# Editing a nanobody against an Hpt domain-containing protein

Target, an Hpt domain-containing protein from Acetobacteraceae: MIDSSLHRPRASGPSRTGLTTGTMALPPGLAKLCGEELLTRAPKLRSAIALQQREVAREHAHALKGMAANFGLKPLAEALAGLEAAAKQTDAPLDASMQAVEAEIPPALSALGMG

Starting nanobody, numbered sequentially along the chain: EVQLVESGGGLVQPGGSLRLSCAASGRTVSDLNMAWFRQAPGQEREFVAGIFGSRGRTLYADSVRGRFTNSRDNSKNTLYLQMNSLRAEDTAVYYCAAQPNGDFVLSIFLGKDLYWGQGTLVTVSS

This is the structural model for those sequences.
């Protein structure tokens, strides 16, 4: 279980001119860095599901959905949204939603430059 | 909780150099994703340079690549931004920002849920 003490108090920064799509001037190498994060975080999402840690699973799914959306990875973003929604429901099964996410990981990695 | 204190700003002529420092406390810099942002008057805050993960992978905005170098010194728990070949358009308040290495790296580029320093002013003028 991820400890809630990992949520840190932070001052919000001012409005940020950020890229919310995968087509704007992001630093070179960001797509590959995000692909590496997908590789490390997807097993953590699977582990949270196996340990019945539904809120932890929801948090991982939410973060990964945000990344997928910003890079235009629509099938992965949709699968993660489905998993996030299922994790919010009491006792809804998560295995099918997780399988849908896992099916979209290889194409997402290819789109992020991981081959 | 992480606290960040920037220093090293000042007035410099075009073509000159400055080194900014961001002293961190509360966590070691090797456990943080860290970045420099800048905000010129009347402009939105923009990403300048970042250093990510325990291995210290660096990314730079196109406008500064080749002129600025981001680095960490674990013994001083400090992030540095070496700025060379400075131009008038580099004039801005420079901010240090951080998140734990476990946080999603895209958040730092979006400026969300970060620890922020107070800023240090860099003025590049003749």
């Amino acid at each position: 279980m991820i400890d809630s003490s990992l949520h840190r108090p932070r001052a919000s920064g001012p409005s940020r001119t950020g890229l919310t799509t995968g087509t704007m001037a992001l630093p070179p190498g960001l797509a590959k860095l995000c692909g590496e994060e997908l590789l490390t975080r997807a097993p953590k999402l699977r582990s949270a599901i196996a340990l019945q840690q539904r809120e932890v699973a929801r948090e991982h799914a939410h973060a990964l959905k945000g990344m997928a959306a910003n890079f235009g990875l629509k099938p992965l973003a949709e699968a993660l949204a489905g998993l996030e929604a299922a994790a919010k429901q009491t006792d809804a099964p998560l295995d099918a939603s997780m399988q849908a996410v896992e099916a979209e990981i290889p194409p997402a990695l290819s789109a992020l430059g991981m081959g | 909780e992480v606290q960040l204190v920037e220093s090293g700003g000042g007035l410099v002529q075009p073509g000159g150099s400055l080194r900014l420092s961001c002293a961190a406390s509360g966590r070691t810099v090797s456990d943080l994703n860290m970045a420099w942002f800048r905000q010129a008057p009347g402009q939105e805050r923009e990403f300048v340079a970042g250093i990510f993960g325990s291995r210290g992978r660096t990314l730079y905005a196109d406008s500064v690549r080749g002129r600025f170098t981001n680095s960490r010194d674990n013994s001083k728990n400090t992030l540095y931004l070496q700025m060379n070949s400075l131009r008038a358009e580099d004039t801005a308040v420079y901010y240090c920002a951080a998140q734990p290495n476990g946080d999603f790296v895209l958040s730092i580029f979006l400026g969300k849920d970060l620890y922020w320093g107070q800023g240090t002013l860099v003025t590049v003028s003749s």

All structures and binding effects here are computed predictions, not experimental measurements.

## L114Y

The first mutant replaces Leu114 in the binder's CDR3 with a larger aromatic residue. The starting design, our first reference, cannot be placed reliably on the target, so its contacts are unknown. Computed against it, L114Y is negative for binding. The mutant's placement is also uncertain, leaving no contacts to explain why.

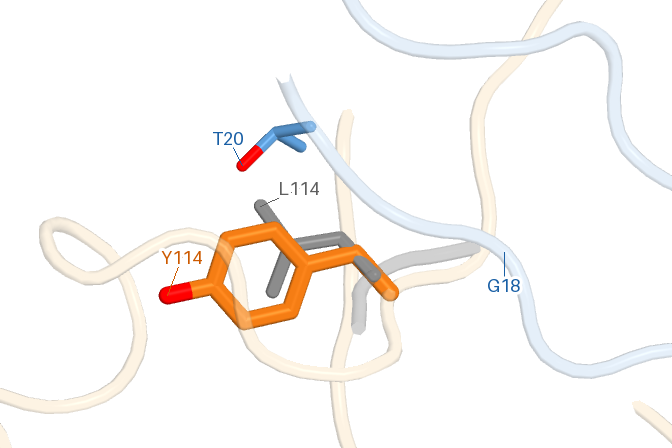
L114Y near target Gly18 and Thr20, with the old binder overlaid on the new pose (old side chain gray, new orange, target residues blue). These views use one predicted model apiece and draw its polar contacts as dashes; only those that persist from model to model count as bonds in the text.

## D113E and L114I

In CDR3, one edit lengthens an acidic side chain and the other moves a hydrophobic branch toward the backbone. Neither old residue has known contacts. The pair is predicted to destabilize the complex. No dependable binding mode emerges, and the two effects cannot be separated.

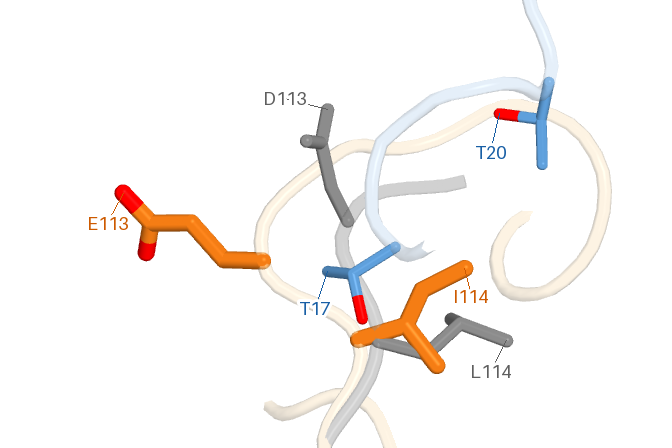
D113E and L114I near target Thr17 and Thr20, with the old binder overlaid on the new pose.

## K112P

This edit removes a positive charge from CDR3 and restricts the backbone at Lys112, whose partners are unknown. Following K112P, the target is expected to be bound worse than by the reference. The complex remains too uncertain to suggest a cause.

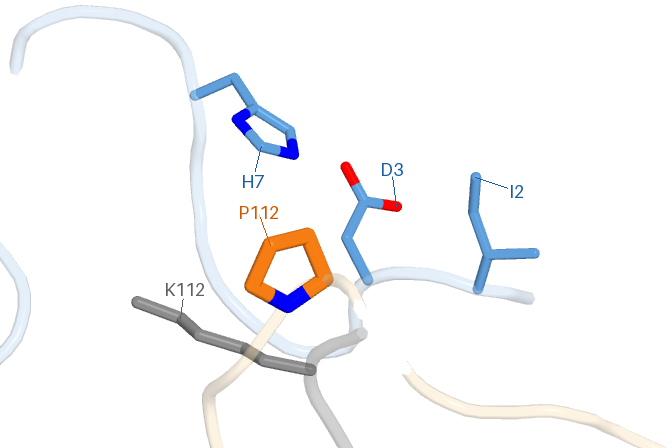
K112P near target Ile2, Asp3 and His7, with the old binder overlaid on the new pose.

## V105L

CDR3's Val105, also without assigned contacts, grows by one carbon. V105L probably impairs binding, according to the prediction. The nanobody still has no settled position that could explain this.

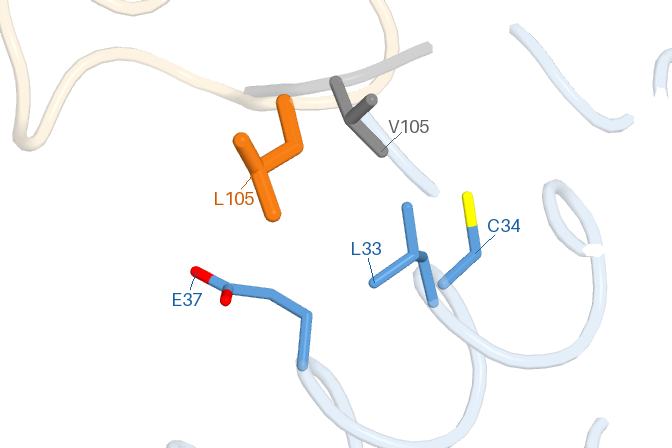
V105L with target Leu33, Cys34 and Glu37.

## F104I and V105P

These CDR3 edits remove an aromatic ring and stiffen the neighboring backbone, where contacts are again unknown. Together they weaken predicted binding. The model offers no trustworthy interface and cannot tell us which edit matters.

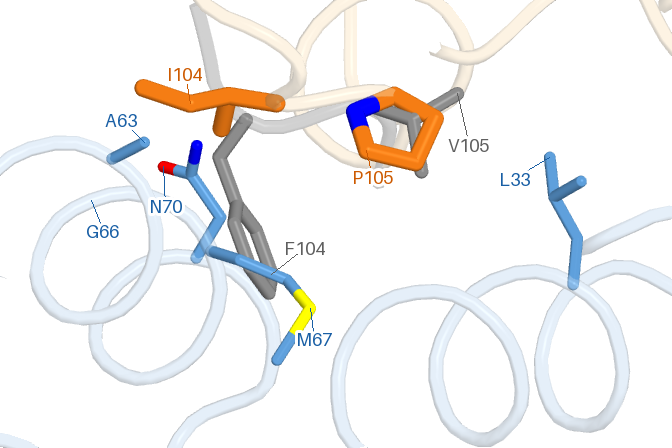
F104I and V105P near target Leu33, Ala63, Met67 and Asn70, with the old binder overlaid on the new pose.

## G111L

Gly111 in CDR3 has no known partners, and this edit gives it a hydrophobic side chain. Computed against the reference, G111L is positive for binding. The nanobody now docks confidently, with Leu111 against target Met24. Leucine plausibly supplies nonpolar contact that glycine cannot, and it may also restrain the loop. This mutant becomes the reference.

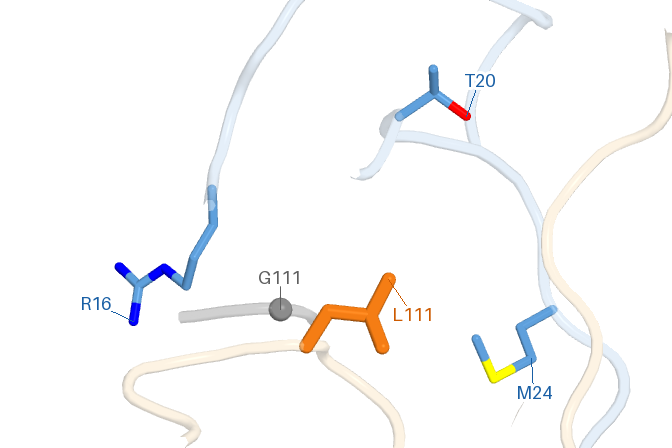
G111L with target Arg16, Thr20 and Met24.

## V105P and L111Y

Binder Val105 lies against target Leu33 and Glu37, and its backbone hydrogen-bonds to Glu37. Binder Leu111 meets target Met24. Changing them to proline and tyrosine greatly destabilizes the modelled complex, and the docking becomes unreliable. Proline has no amide hydrogen to donate, and tyrosine may fit poorly beside Met24, so either could be responsible.

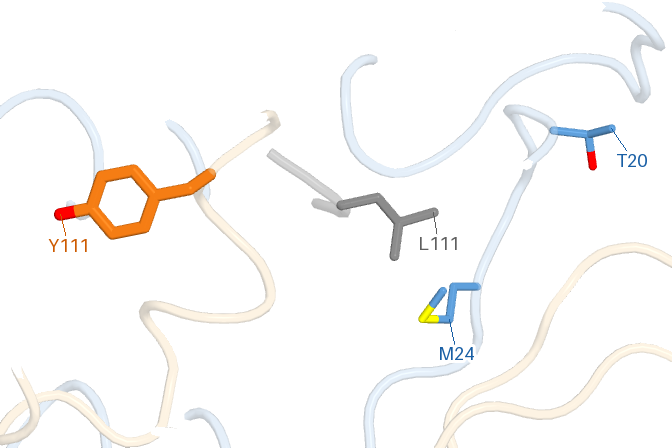
L111Y near target Thr20 and Met24, with the mutant overlaid on the earlier pose.

## L59W and L111W

Leu59 in CDR2 covers target Pro27, Gly29 and Leu30, while Leu111 rests on target Met24. With tryptophan at both positions, the target is predicted to be bound far worse than by the reference. No clear binding mode survives, perhaps because one or both large rings crowd a site that suits leucine.

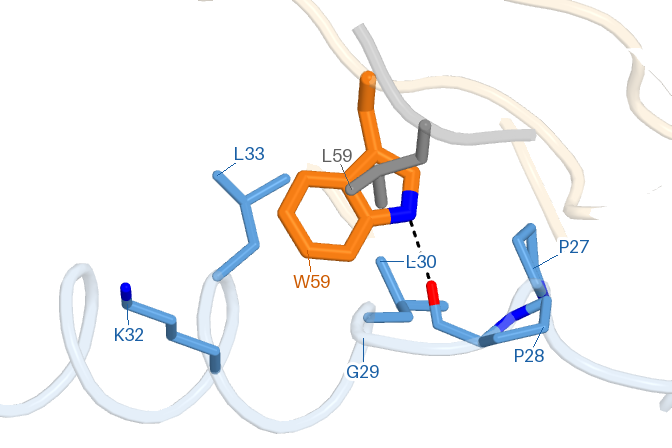
L59W with target Pro27, Gly29, Leu30 and Leu33.

## F109W and L114Q

In CDR3, Phe109 sits against target Leu26, Pro27 and Leu30, whereas Leu114 has no consistent partner on the target. Enlarging the first and making the second polar probably impairs binding severely, as the model loses its defined interface. Tryptophan may overfill the hydrophobic patch, but Leu114 could also matter by supporting the loop.

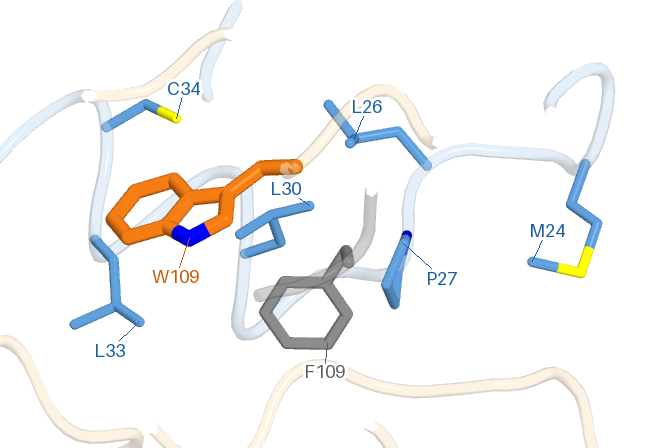
F109W with target Met24, Leu26, Pro27 and Leu30.

## L59A

This edit trims binder Leu59, which touches target Pro27, Gly29 and Leu30, to a methyl group. L59A sharply weakens predicted binding, and the nanobody can no longer be placed with confidence. Since this is a single edit, the leucine evidently matters, most likely because alanine cannot reach across that nonpolar surface.

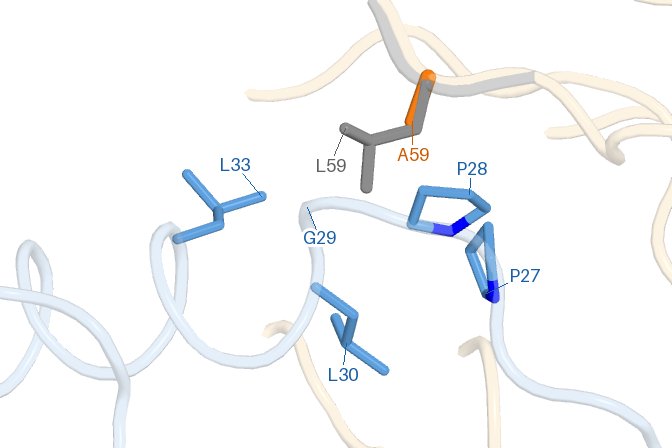
L59A near target Pro27, Gly29 and Leu30, with the mutant overlaid on the earlier pose.

## L106T and D113S

CDR3's Leu106 nestles against target Asn70 and Phe71, and its Asp113 only grazes target Arg16. Both become small hydroxyl-bearing residues. Computed against the reference, the pair is strongly negative for binding, and the complex is poorly defined. Lost hydrophobic contact with Phe71 is a reasonable explanation, although the lost charge may contribute.

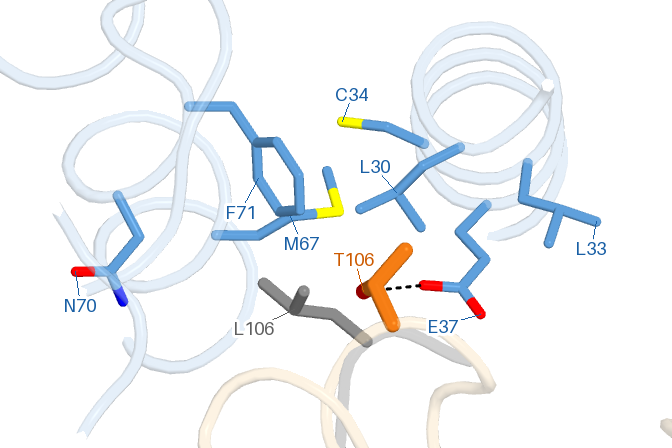
L106T with target Met67, Asn70 and Phe71.

## L111S and D113T

These edits put small polar residues in place of binder Leu111, the partner of target Met24, and binder Asp113, which brushes target Arg16. They are predicted to destabilize the complex, and its arrangement becomes uncertain. Serine probably cannot replace leucine's nonpolar contact, though its effect is not isolated here.

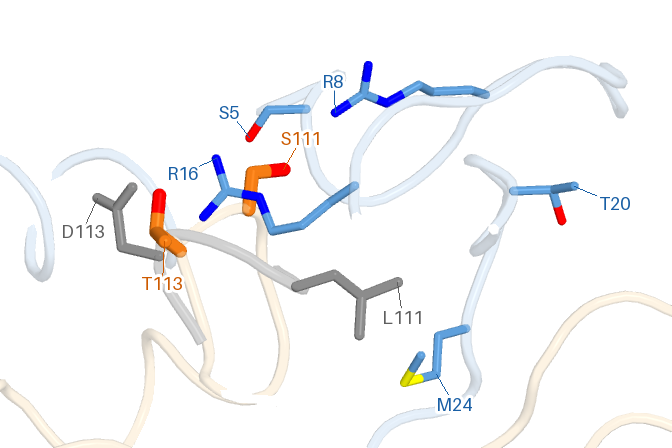
L111S and D113T near target Arg16, Thr20 and Met24, with the mutant overlaid on the earlier pose.

## G102E and F104L

In CDR3, Gly102 hydrogen-bonds through its backbone to target Arg41, and Phe104 contacts target Arg41, Ala63, Leu64 and Met67. Following these edits, the target is expected to be bound far better than by the reference.

The nanobody shifts on the target. Glu102 keeps the backbone bond, and Leu104 now meets target Glu37, Arg41 and Ala63. Leucine may seat more easily against these helices, while glutamate may steady the loop or complement the nearby positive charge, although no salt bridge from it appears. Neither edit can take sole credit, and both carry forward in the new reference.

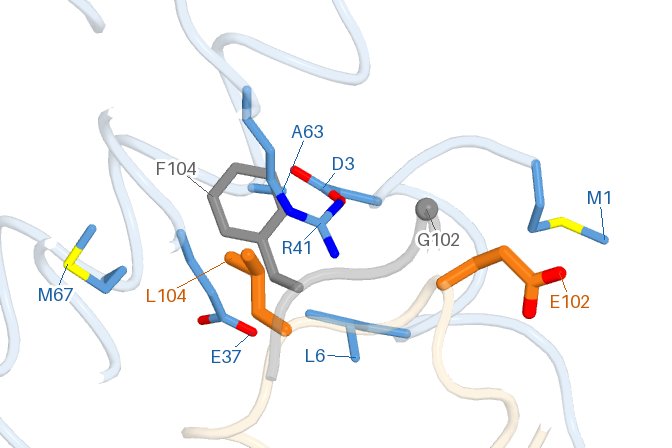
G102E and F104L with target Glu37, Arg41, Ala63 and Met67.

## L104V and V105P

Binder Leu104 touches target Glu37, Arg41 and Ala63. Its neighbor Val105 touches target Leu33 and Glu37, with a backbone bond to the latter. Shortening one and making the other proline probably impairs binding greatly, leaving no reliable modelled complex. Valine may reach too little of the surface, and proline may disrupt the bond. Every mutant carrying V105P has fared worse, but always alongside another edit.

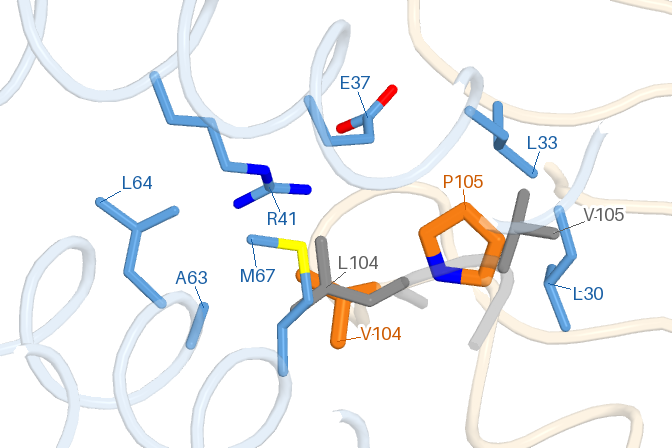
L104V and V105P with target Leu33, Glu37, Arg41 and Ala63.

## L111V

Binder Leu111 now lies against both Leu19 and Met24 of the target. Shortening it to valine weakens predicted binding. The nanobody moves, and Val111 only skims target Pro14 and Met24. Hydrophobic character alone therefore seems insufficient, and leucine's reach probably counts too.

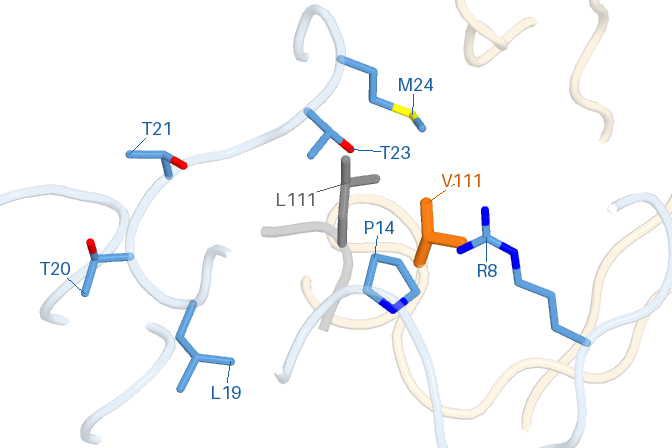
L111V with target Pro14, Leu19 and Met24.

## F109L and L110E

In CDR3, Phe109 contacts target Leu26, Pro27 and Leu30, while Leu110 lightly touches target Thr21 and Asn70. Computed against the reference, this pair is strongly negative for binding.

Glu110 gains a hydrogen bond to Asn70, but Leu109 keeps only Pro27 and Leu30. As the nanobody shifts, its Phe37 and Leu111 lose target Met24, and its Leu106 loses target Phe71. One new polar bond apparently cannot offset so much lost packing, whichever edit drives the movement.

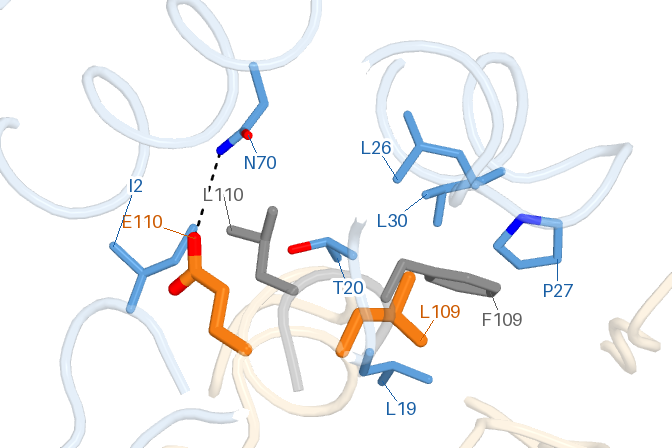
F109L and L110E with target Leu26, Pro27, Leu30 and Asn70.

## N33H and R57N

Asn33 in CDR1 makes no lasting target contact, while Arg57 in CDR2 forms a salt bridge with target Glu36. Changing them to histidine and asparagine is predicted to stabilize the complex.

The salt bridge is gone, but Asn57 rests on target Leu33, and His33 brushes target Glu37. Binder Asn101 also gains a backbone hydrogen bond to target Arg41. A closer fit may outweigh the lost charge pair, though the edits' shares are unknown. This mutant becomes the reference.

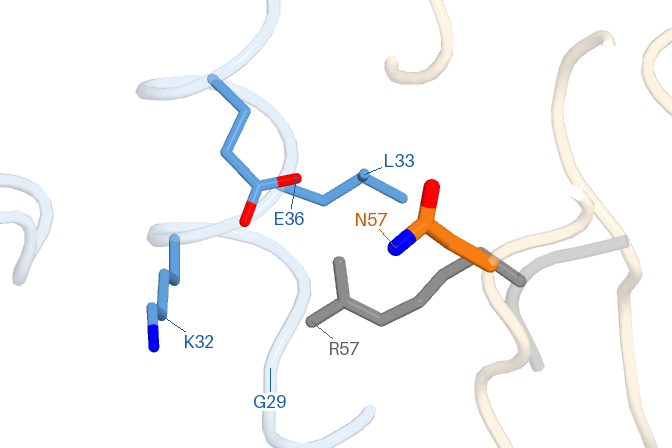
R57N with target Gly29, Lys32, Leu33 and Glu36.

## L59I

Binder Leu59 now spans target Pro27, Gly29, Leu30 and Leu33. This edit keeps its size but moves the branch point. Following L59I, the target is expected to be bound worse than by the reference. Ile59 retains only Pro27 and Leu30, suggesting that leucine's shape matters as well as the bulk that alanine lacked.

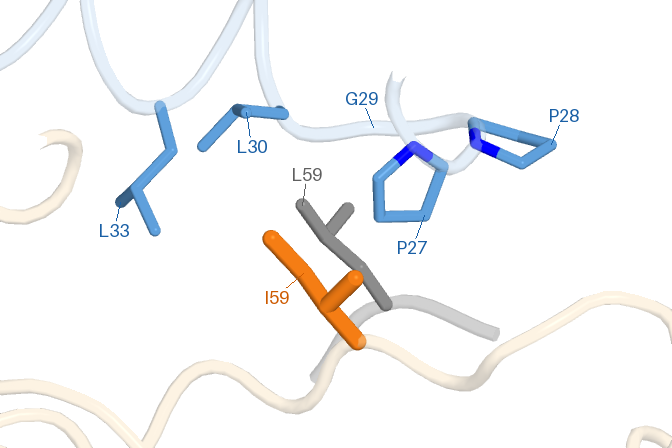
L59I with target Pro27, Gly29, Leu30 and Leu33.

## The resulting design

The best design carries N33H, R57N, G102E, F104L and G111L. It has a confidently modelled interface and is predicted to bind far better than the start.

Final sequence: EVQLVESGGGLVQPGGSLRLSCAASGRTVSDLHMAWFRQAPGQEREFVAGIFGSRGNTLYADSVRGRFTNSRDNSKNTLYLQMNSLRAEDTAVYYCAAQPNEDLVLSIFLLKDLYWGQGTLVTVSS

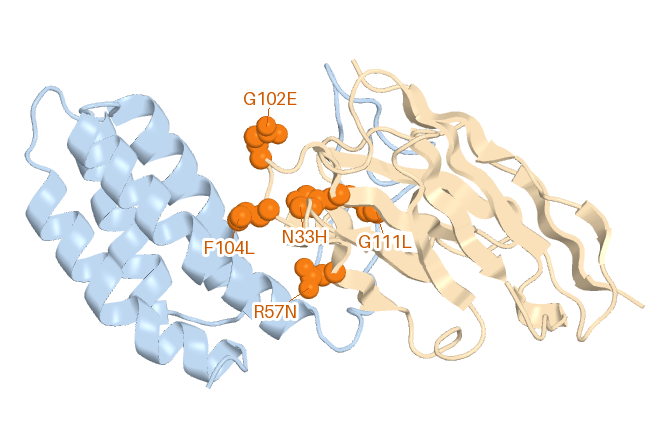
The final complex, with the target pale blue, the binder pale orange and the side chains that differ from the start as orange spheres.

## What this target wants from a binder

The predictions favor well-fitted hydrophobic side chains over target Leu26, Pro27, Leu30 and Leu33. Binder Leu59 and Phe109 cover this patch, helped by Phe47, Phe52 and Asn57. Along the target's helices, they favor Leu104 against Ala63 and Leu64, Val105 against Leu33 and Glu37, and Leu106 against Met67, Asn70 and Phe71. Leucine is also preferred at binder position 111, although its contact with target Met24 is not a steady feature of the final model.

Polar recognition relies largely on the CDR3 backbone: binder residues 101 to 103 bond to target Arg41, and Val105 bonds to target Glu37. Binder Asp103 adds a salt bridge to target Arg10, whereas the bridge to target Glu36 appears dispensable.

Single edits argue against alanine or isoleucine at binder position 59 and valine at 111. Paired edits suggest, less firmly, avoiding proline at 105, smaller residues than leucine at 104 or 106, large aromatics at 59 or 111, and replacement of Phe109. Overall, the predictions favor side chains of matching length and branching that leave the backbone hydrogen bonds intact.